# Antibody Fv design against UPF0102 protein BGO01_10970

Target, the bacterial UPF0102 protein BGO01_10970: MSRRPGTDAEDQAARYLTQLGYTLVTRRFKAQKGEIDLVALDGDTLVFVEVKERLTGFSPEEAVGSRKVSRLISASQEYINKMEEYSRAVRFDVIAIDRDGLRHHIGSIEP

Starting Fv (heavy chain H: and light chain L:, each numbered sequentially; target residues take no prefix): VH: QVQLVESGAEVKKPGSSVKVSCKASGGISDTNVFSWVRQAPGRGLEWMGRFILLNGRTNYAQNFPGRVTITADKSTSTVYMELRSLTSDDTAVYYCARSSLLSPEIVWGQGTMVTVSS VL: AIRMTQSPSTLSASVGDRVTITCRASQTIFKFLAWYQQKPGKAPKLLIYDASKLQSGVPSRFSGSGSGTEFTLTISSLQPDDFATYYCQQDGASPVYTFGQGTRLEIK

This is the structural model for those sequences.
């Protein structure tokens, strides 16, 4: 099960976030039970970002997303513990990229 | 083709303020980000700040503490930069630049000379 | 703010030379590094974005490399039109962007 988008899609998402005013903190944080594509700050809020790219065909986000959501939440707890980020508000975003463009789903994943 | 047209040159006295405008001929959209960059004669480029259309947020360089305000008027497709408490060190060409959340494109205005003298 | 330091400050070169300009960041900026060219009296022109990606319409003799804190701009065979001042810019690691101090490329 691959959680890595293509390099260009991750770069595009990272640039989008920084142009939106976020601070990029970490890319491709690897945890024991998952990986976080991008970790950013929106002001004082710590934002964990899942980047999804449609290369060919389609995959229902909701069906696959439930397993990825669980792994993303687990990886985020490892990040918080490792970086001692216990005092920030936390948010989970999805950035979806395809031939039609980029869509940013703010706070779309609730733990 | 989008062009950014800045307001004309200005001569100001120390202690006053200047407000430079930047009009986008093709309009503006929520995916636009406007930045202001200045350049004193014979000196390097200095980033001043930006205005993010999608969420209305701004970011300012720390070397202009409390002196810069960037605003946008969507109805006129115009972005403004106001610099307050002018000194002779603020004599420079002031550029606006427009970038995008979605692509690497950037468009520059022609620059506005602001001269601060007694 | 993230400090950007260019070297050299001035570079003299001849047409046909290969030239390299270096930019260092005070902390990691990942690949959020742009290179600009500026001629007197003109607005800056974007050459390279995301450290290594060539902007549309820019000649292929320009190239960029690096990530993290160390970056280079290379002109493989200098042309007369390339004599200008070059700036690097951090444009994404922090919402407050910073330019390097510039490198003036002169004809000898």
């Amino acid at each position: 099960m691959s959680r890595r988008p293509g390099t260009d899609a991750e770069d595009q998402a990272a640039r989008y976030l920084t142009q939106l005013g976020y601070t990029l903190v970490t890319r491709r944080f690897k945890a024991q039970k998952g990986e976080i594509d991008l970790v950013a700050l929106d002001g004082d809020t710590l934002v964990f970002v899942e980047v999804k790219e449609r290369l060919t065909g389609f995959s229902p986000e909701e069906a696959v997303g439930s397993r990825k959501v669980s792994r993303l939440i687990s990886a985020s707890q490892e990040y918080i513990n490792k970086m001692e980020e216990y005092s920030r508000a936390v948010r989970f975003d999805v950035i979806a990229i395809d031939r039609d463009g980029l869509r940013h789903h703010i706070g779309s994943i609730e733990p | 083709q989008v062009q950014l047209v800045e307001s004309g040159a200005e001569v100001k006295k120390p202690g006053s303020s200047v407000k430079v405008s930047c009009k986008a001929s093709g309009g503006i959209s929520d995916t636009n980000v406007f930045s202001w960059v200045r350049q004193a004669p014979g000196r390097g480029l200095e980033w001043m700040g930006r205005f993010i259309l999608l969420n209305g947020r701004t970011n300012y360089a720390q070397n202009f503490p409390g002196r810069v305000t960037i605003t946008a008027d969507k109805s006129t497709s115009t972005v403004y930069m106001e610099l307050r408490s002018l000194t002779s060190d603020d004599t420079a060409v002031y550029y606006c630049a427009r970038s995008s959340l979605l692509s690497p494109e950037i468009v520059w205005g022609q620059g506005t000379m602001v001269t601060v003298s007694s | 703010a993230i400090r950007m330091t260019q070297s050299p400050s001035t570079l003299s070169a001849s047409v046909g030379d290969r030239v390299t300009i270096t930019c260092r960041a005070s902390q990691t900026i990942f690949k959020f590094l742009a290179w600009y060219q500026q001629k007197p009296g003109k607005a800056p022109k974007l050459l390279i974005y995301d450290a290594s990606k060539l902007q549309s319409g820019v000649p292929s003799r320009f190239s960029g490399s690096g990530s993290g804190t160390e970056f280079t701009l290379t002109i493989s065979s200098l042309q007369p039109d390339d004599f200008a001042t070059y700036y690097c810019q951090q444009d994404g690691a922090s919402p407050v962007y910073t330019f390097g101090q510039g490198t003036r490329l002169e004809i000898k």

Every structure and effect described here was predicted by a model, and binding was never measured.

## The heavy-chain loops and Q19

Step 1 made the replacement H:S29L in CDR-H1, and predicted affinity was about unchanged. Neither side chain held a steady contact with the target, so the starting design remained the running best.

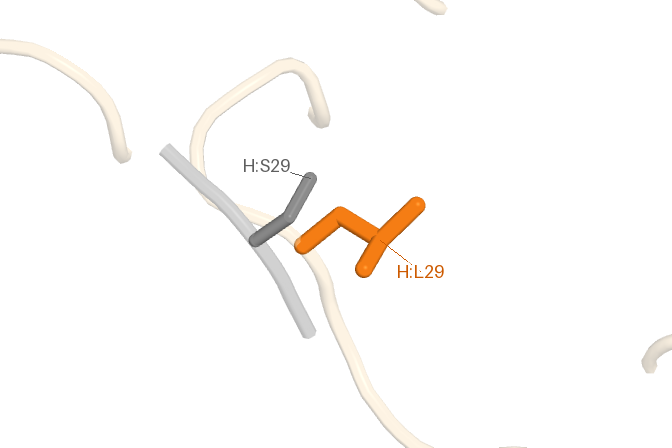
H:S29L, with no target residue near enough to draw; close-ups show old side chains in gray, new ones in orange and target residues in blue. Each close-up shows one of several predicted models, with close polar atoms joined by dashes; the text counts only contacts that most of the models share.

Step 2 combined H:L101F in CDR-H3 with L:G92N in CDR-L3 and was predicted to destabilize the complex. The leucine had packed against Y16, Q19 and L20 on a target helix; the phenylalanine traded L20 for R15 and target L102. The asparagine reached R15 and hydrogen-bonded to T18, which glycine had only grazed. However, the pose shifted, and H:R50 and H:N55 lost their hydrogen bonds to the backbone of T18 and L20. The added bulk may have displaced CDR-H2, though neither replacement was tested alone. Both were dropped.

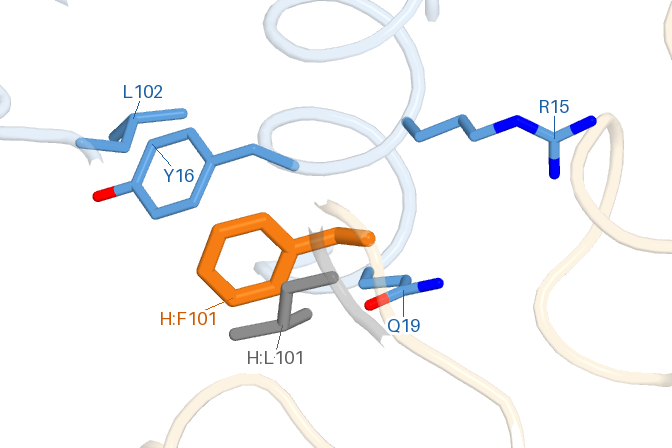
H:L101F with target R15, Y16, Q19 and L102, the old binder laid onto the new pose.

With H:S99I in CDR-H3, step 3 left predicted affinity essentially level. The serine's hydrogen bond to Q19 gave way to isoleucine packing against the same residue, apparently an even trade. Serine stayed.

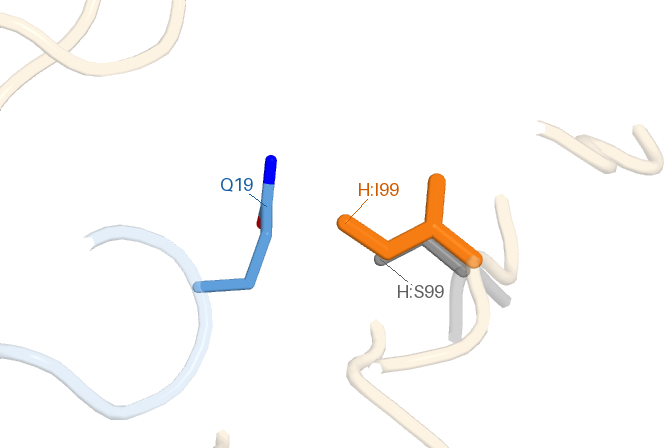
H:S99I beside target Q19.

Step 4, L:K31T in CDR-L1, was predicted neither to stabilize nor to destabilize the complex. In this background neither residue touched the target consistently, and lysine was retained.

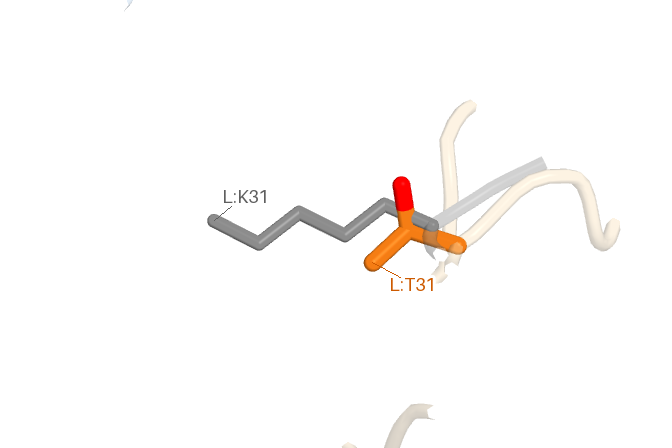
L:K31T, with no target residue within drawing range.

Step 5 paired H:V33I in CDR-H1 with H:S99I, giving what was expected to be a weaker binder. H:I33 packed against Q19, which valine had only brushed, while H:I99 lost the serine's hydrogen bond and scarcely reached Q19. Packing on Y16, T18 and V25 also thinned elsewhere. Since H:S99I alone had been neutral, H:V33I or the pairing was the likely cause, perhaps through crowding around Q19. The pair was discarded.

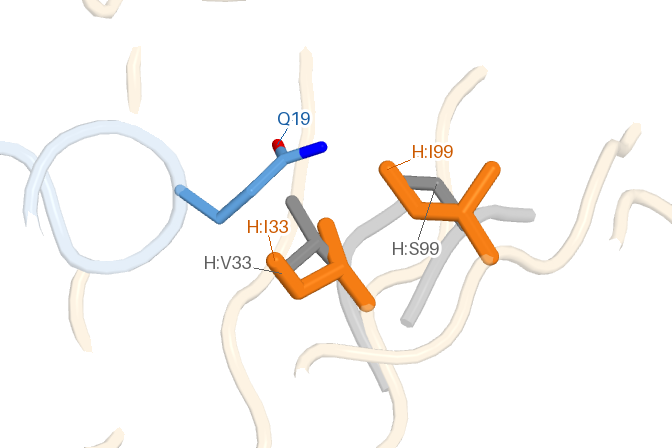
H:S99I and H:V33I around target Q19.

H:S99K, in step 6, was about equal to the running best by the score. Lysine made only glancing contact with Q19, but H:R50 gained a hydrogen bond to that residue's backbone, possibly offsetting the one lost. The starting design still stood.

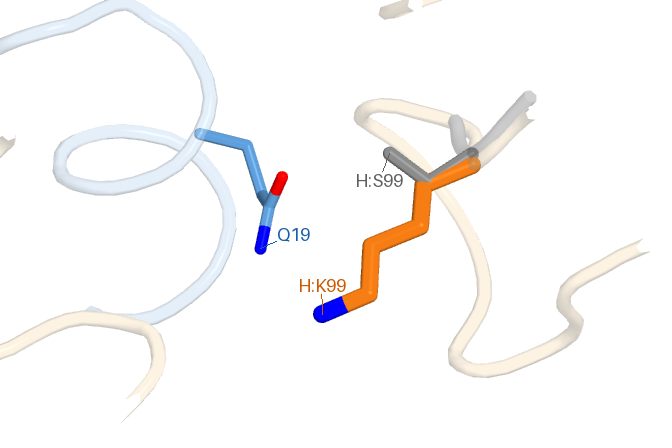
H:S99K beside target Q19.

## The helix face from R15 to L20

Step 7 introduced H:L54V in CDR-H2 and L:D91I in CDR-L3, and predicted affinity increased. The shorter valine gave up most of the leucine's packing on L20. The isoleucine lost the aspartate's salt bridge to R15 and only skimmed T18. These contacts did not explain the gain. Burying an aspartate can cost more than its salt bridge repays, but the two replacements were never separated. This design became the running best.

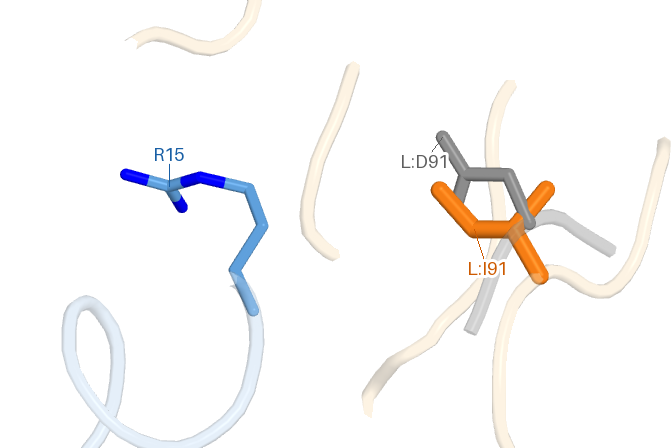
L:D91I near target R15.

Step 8 placed H:L102Y in CDR-H3 and was predicted to stabilize the complex. In the running best, the leucine had hardly reached Y16. Tyrosine packed against both Y16 and target L102, on a strand, so its broad ring probably covered a hydrophobic patch that leucine had left partly open. It was carried forward.

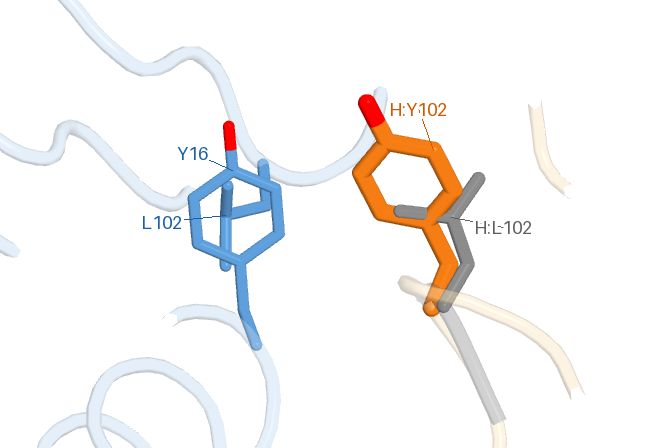
H:L102Y with target Y16 and L102.

## The light chain and the strand from T23 to R27

In step 9, H:S99T together with L:P95V in CDR-L3 made no clear difference to predicted affinity. Threonine, despite its hydroxyl, did not keep the hydrogen bond to Q19. Valine packed on loop residue G21, whereas proline had rested on T23, and L:F30 lost contact with L24. Neither replacement was kept.

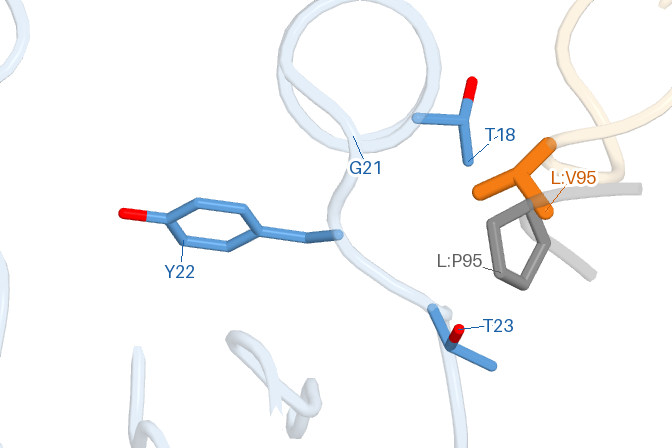
L:P95V with target T18, G21, Y22 and T23.

Step 10, L:F32L in CDR-L1, was superior by the score. Both side chains packed against A14, T18 and L24, where helix meets strand, so the contacts alone gave no reason. A smaller, more flexible side chain may have fitted this hydrophobic spot with less strain. Leucine joined the running best.

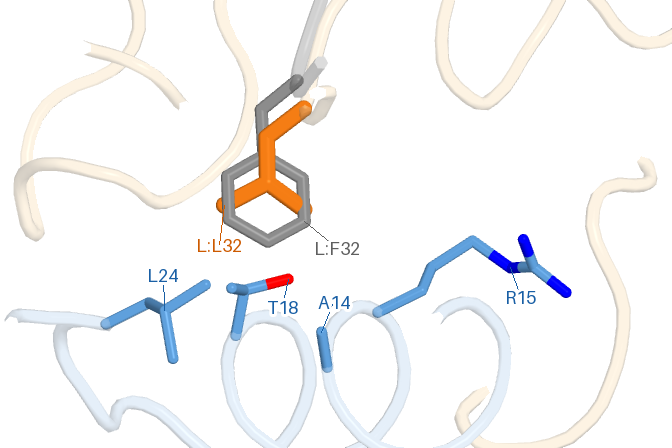
L:F32L with target A14, R15, T18 and L24.

Predicted affinity decreased in step 11, which combined L:L32F with L:A93F in CDR-L3. The restored phenylalanine kept A14 and L24 but lost T18, and neighboring L:F30 came off L24. L:F93 touched T23 and L24 as lightly as alanine had. Given step 10, the reversal at L:32 probably explained at least part of the decline, leaving the role of L:A93F uncertain. Both were set aside.

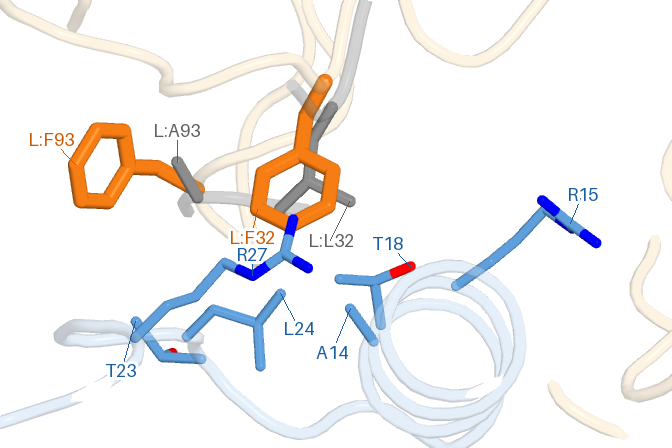
L:L32F and L:A93F with target A14, R15, T18, T23, L24 and R27.

## CDR-H1, CDR-H3 and CDR-L1

Step 12 made H:V33S and H:S99I, and the result was expected to bind about as well as the running best. Valine's packing on Q19 vanished, as did the hydrogen bond from H:S99. The light chain may have compensated: L:L32 and L:I91 packed on R15, and L:Y97 hydrogen-bonded to the T18 backbone. Compared with step 5, this suggested that a smaller H:33 was easier to accommodate than a larger one, although the backgrounds differed. The running best was unchanged.

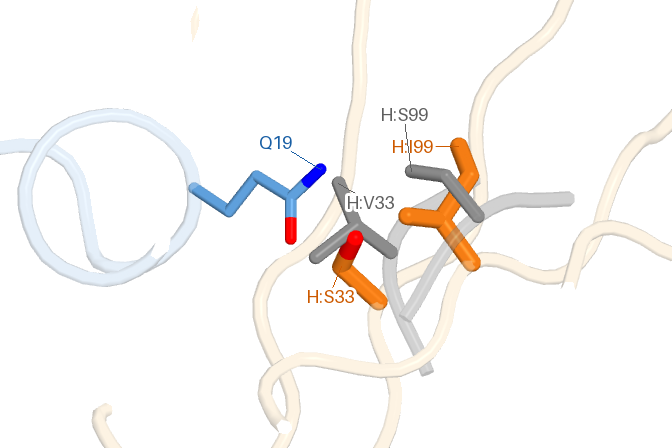
H:S99I and H:V33S around target Q19.

Step 13 joined H:S103D in CDR-H3 to L:F30V in CDR-L1, with little effect on predicted stability. Aspartate, like serine, only grazed R15 and formed no salt bridge. Phenylalanine had lain along L24, V25, T26 and R27; valine packed on L24 alone, but its backbone hydrogen-bonded to R27, perhaps making up for the lost surface. L:L32 also lost A14. Neither was adopted.

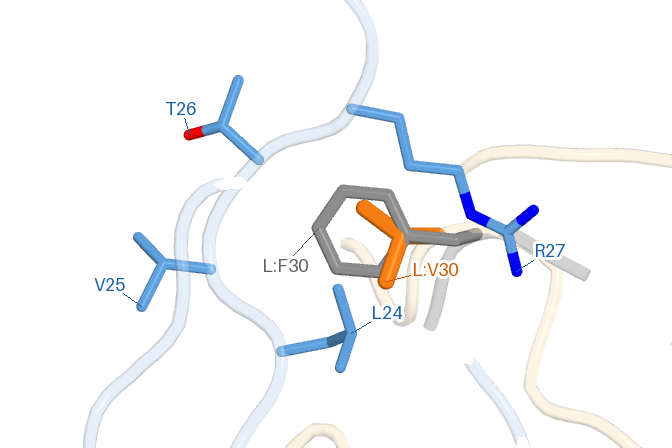
L:F30V with target L24, V25, T26 and R27.

Predicted affinity held steady with H:T31D in step 14. This CDR-H1 position had no lasting target contact before or after, so the new charge apparently found no partner. Threonine remained.

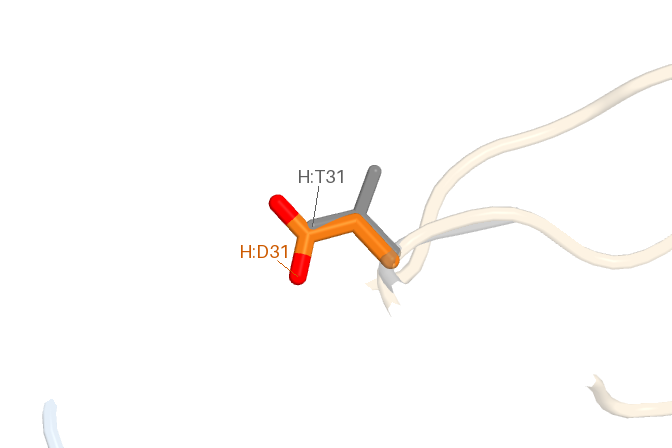
H:T31D, with no target residue close enough to show.

Step 15, H:I106V in CDR-H3, was likewise comparable by the score. Neither residue engaged the target steadily, which probably made the missing methyl group unimportant. Isoleucine was kept.

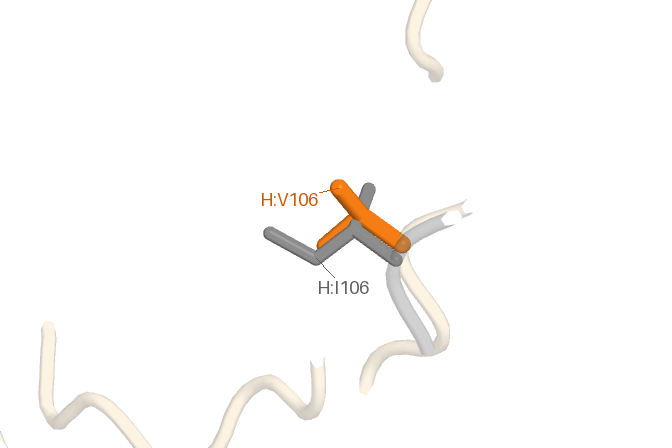
H:I106V, with no target residue near enough to appear.

## Charged side chains at the interface

Step 16 combined H:R50M in CDR-H2 with L:K53N in CDR-L2 and was predicted to destabilize the complex. Arginine had hydrogen-bonded to the T18 backbone, which methionine's side chain could not do; it merely brushed G21. Lysine had formed salt bridges with D8 and D11, while the shorter, neutral asparagine made no steady contact. A new bond from L:Y97 to T18 and relief of the like-charge approach between L:D50 and D11 were evidently not enough. Either loss could have been responsible, and both original residues stayed.

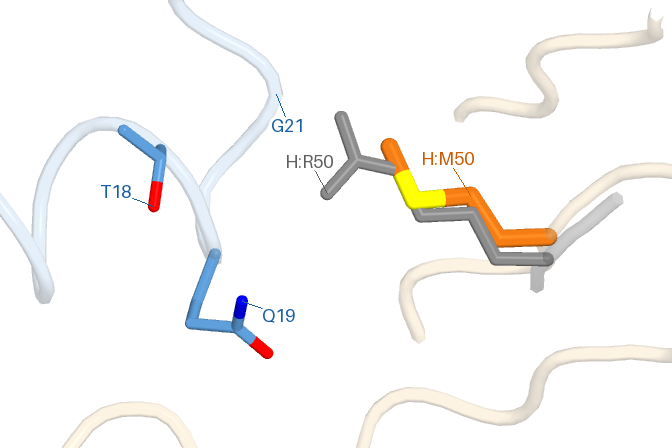
H:R50M with target T18, Q19 and G21.

Step 17 applied L:K31T to the running best, and predicted affinity barely moved. Unlike in step 4, the lysine now formed a salt bridge with D11, but it also lay near the positive R27. Threonine hydrogen-bonded to both, so removing an attraction and a repulsion together may have balanced out. Lysine was retained.

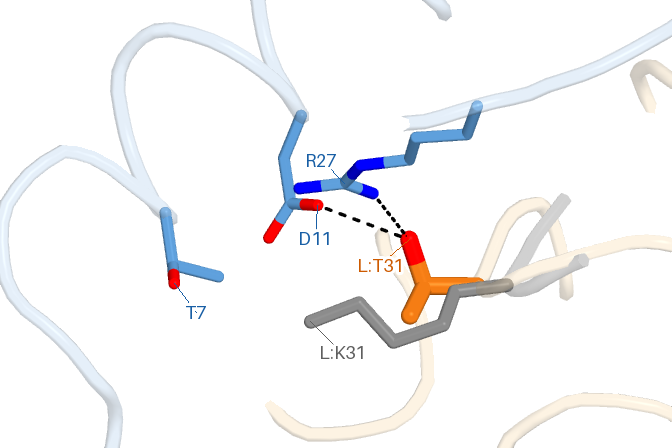
L:K31T with target T7, D11 and R27.

## The resulting complex

The best design overall came from step 10 and carried H:L54V, H:L102Y, L:F32L and L:D91I. It was expected to be a much stronger binder than the start, and its interface was predicted with confidence.

Final Fv: VH: QVQLVESGAEVKKPGSSVKVSCKASGGISDTNVFSWVRQAPGRGLEWMGRFILVNGRTNYAQNFPGRVTITADKSTSTVYMELRSLTSDDTAVYYCARSSLYSPEIVWGQGTMVTVSS VL: AIRMTQSPSTLSASVGDRVTITCRASQTIFKLLAWYQQKPGKAPKLLIYDASKLQSGVPSRFSGSGSGTEFTLTISSLQPDDFATYYCQQIGASPVYTFGQGTRLEIK

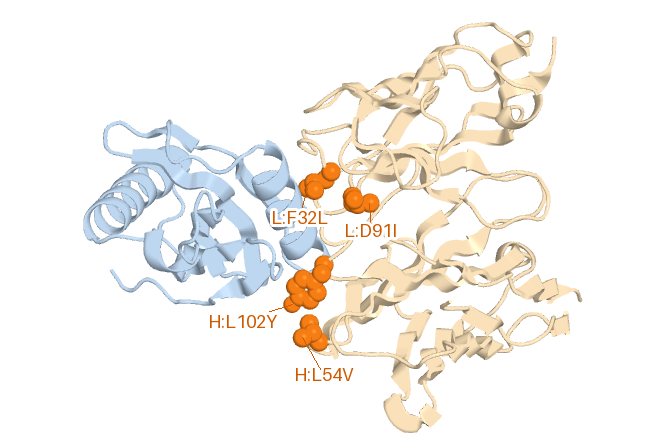
The whole final complex, with the target pale blue, the binder pale orange and side chains that differ from the start as orange spheres.

## What the predictions favor

The predictions favored hydrophobic side chains sized to each patch: tyrosine at H:102 over Y16 and target L102, and leucine rather than phenylalanine at L:32 against A14, T18 and L24. H:L101 covered Y16, Q19 and L20, while L:F30 lay along the strand. H:V54 and L:I91 were favored as a pair, so the salt bridge from L:91 to R15 appeared dispensable; L:D50 still supplied one.

Polar contacts surrounded this packing. H:R50 bonded to the T18 backbone and L:K53 paired with D8 and D11, and replacing both lowered predicted affinity. H:N55 bonded to the L20 backbone, H:R57 paired with D42 and L:Y97 bonded to Q19, though these three were never varied. H:99 tolerated several side chains, and the replacements at H:29, H:31, H:106 and L:31 made little difference.

The predictions argued against added bulk near Q19 and T18, at H:33, H:101 or L:92, with the caveat that each was enlarged only alongside another replacement.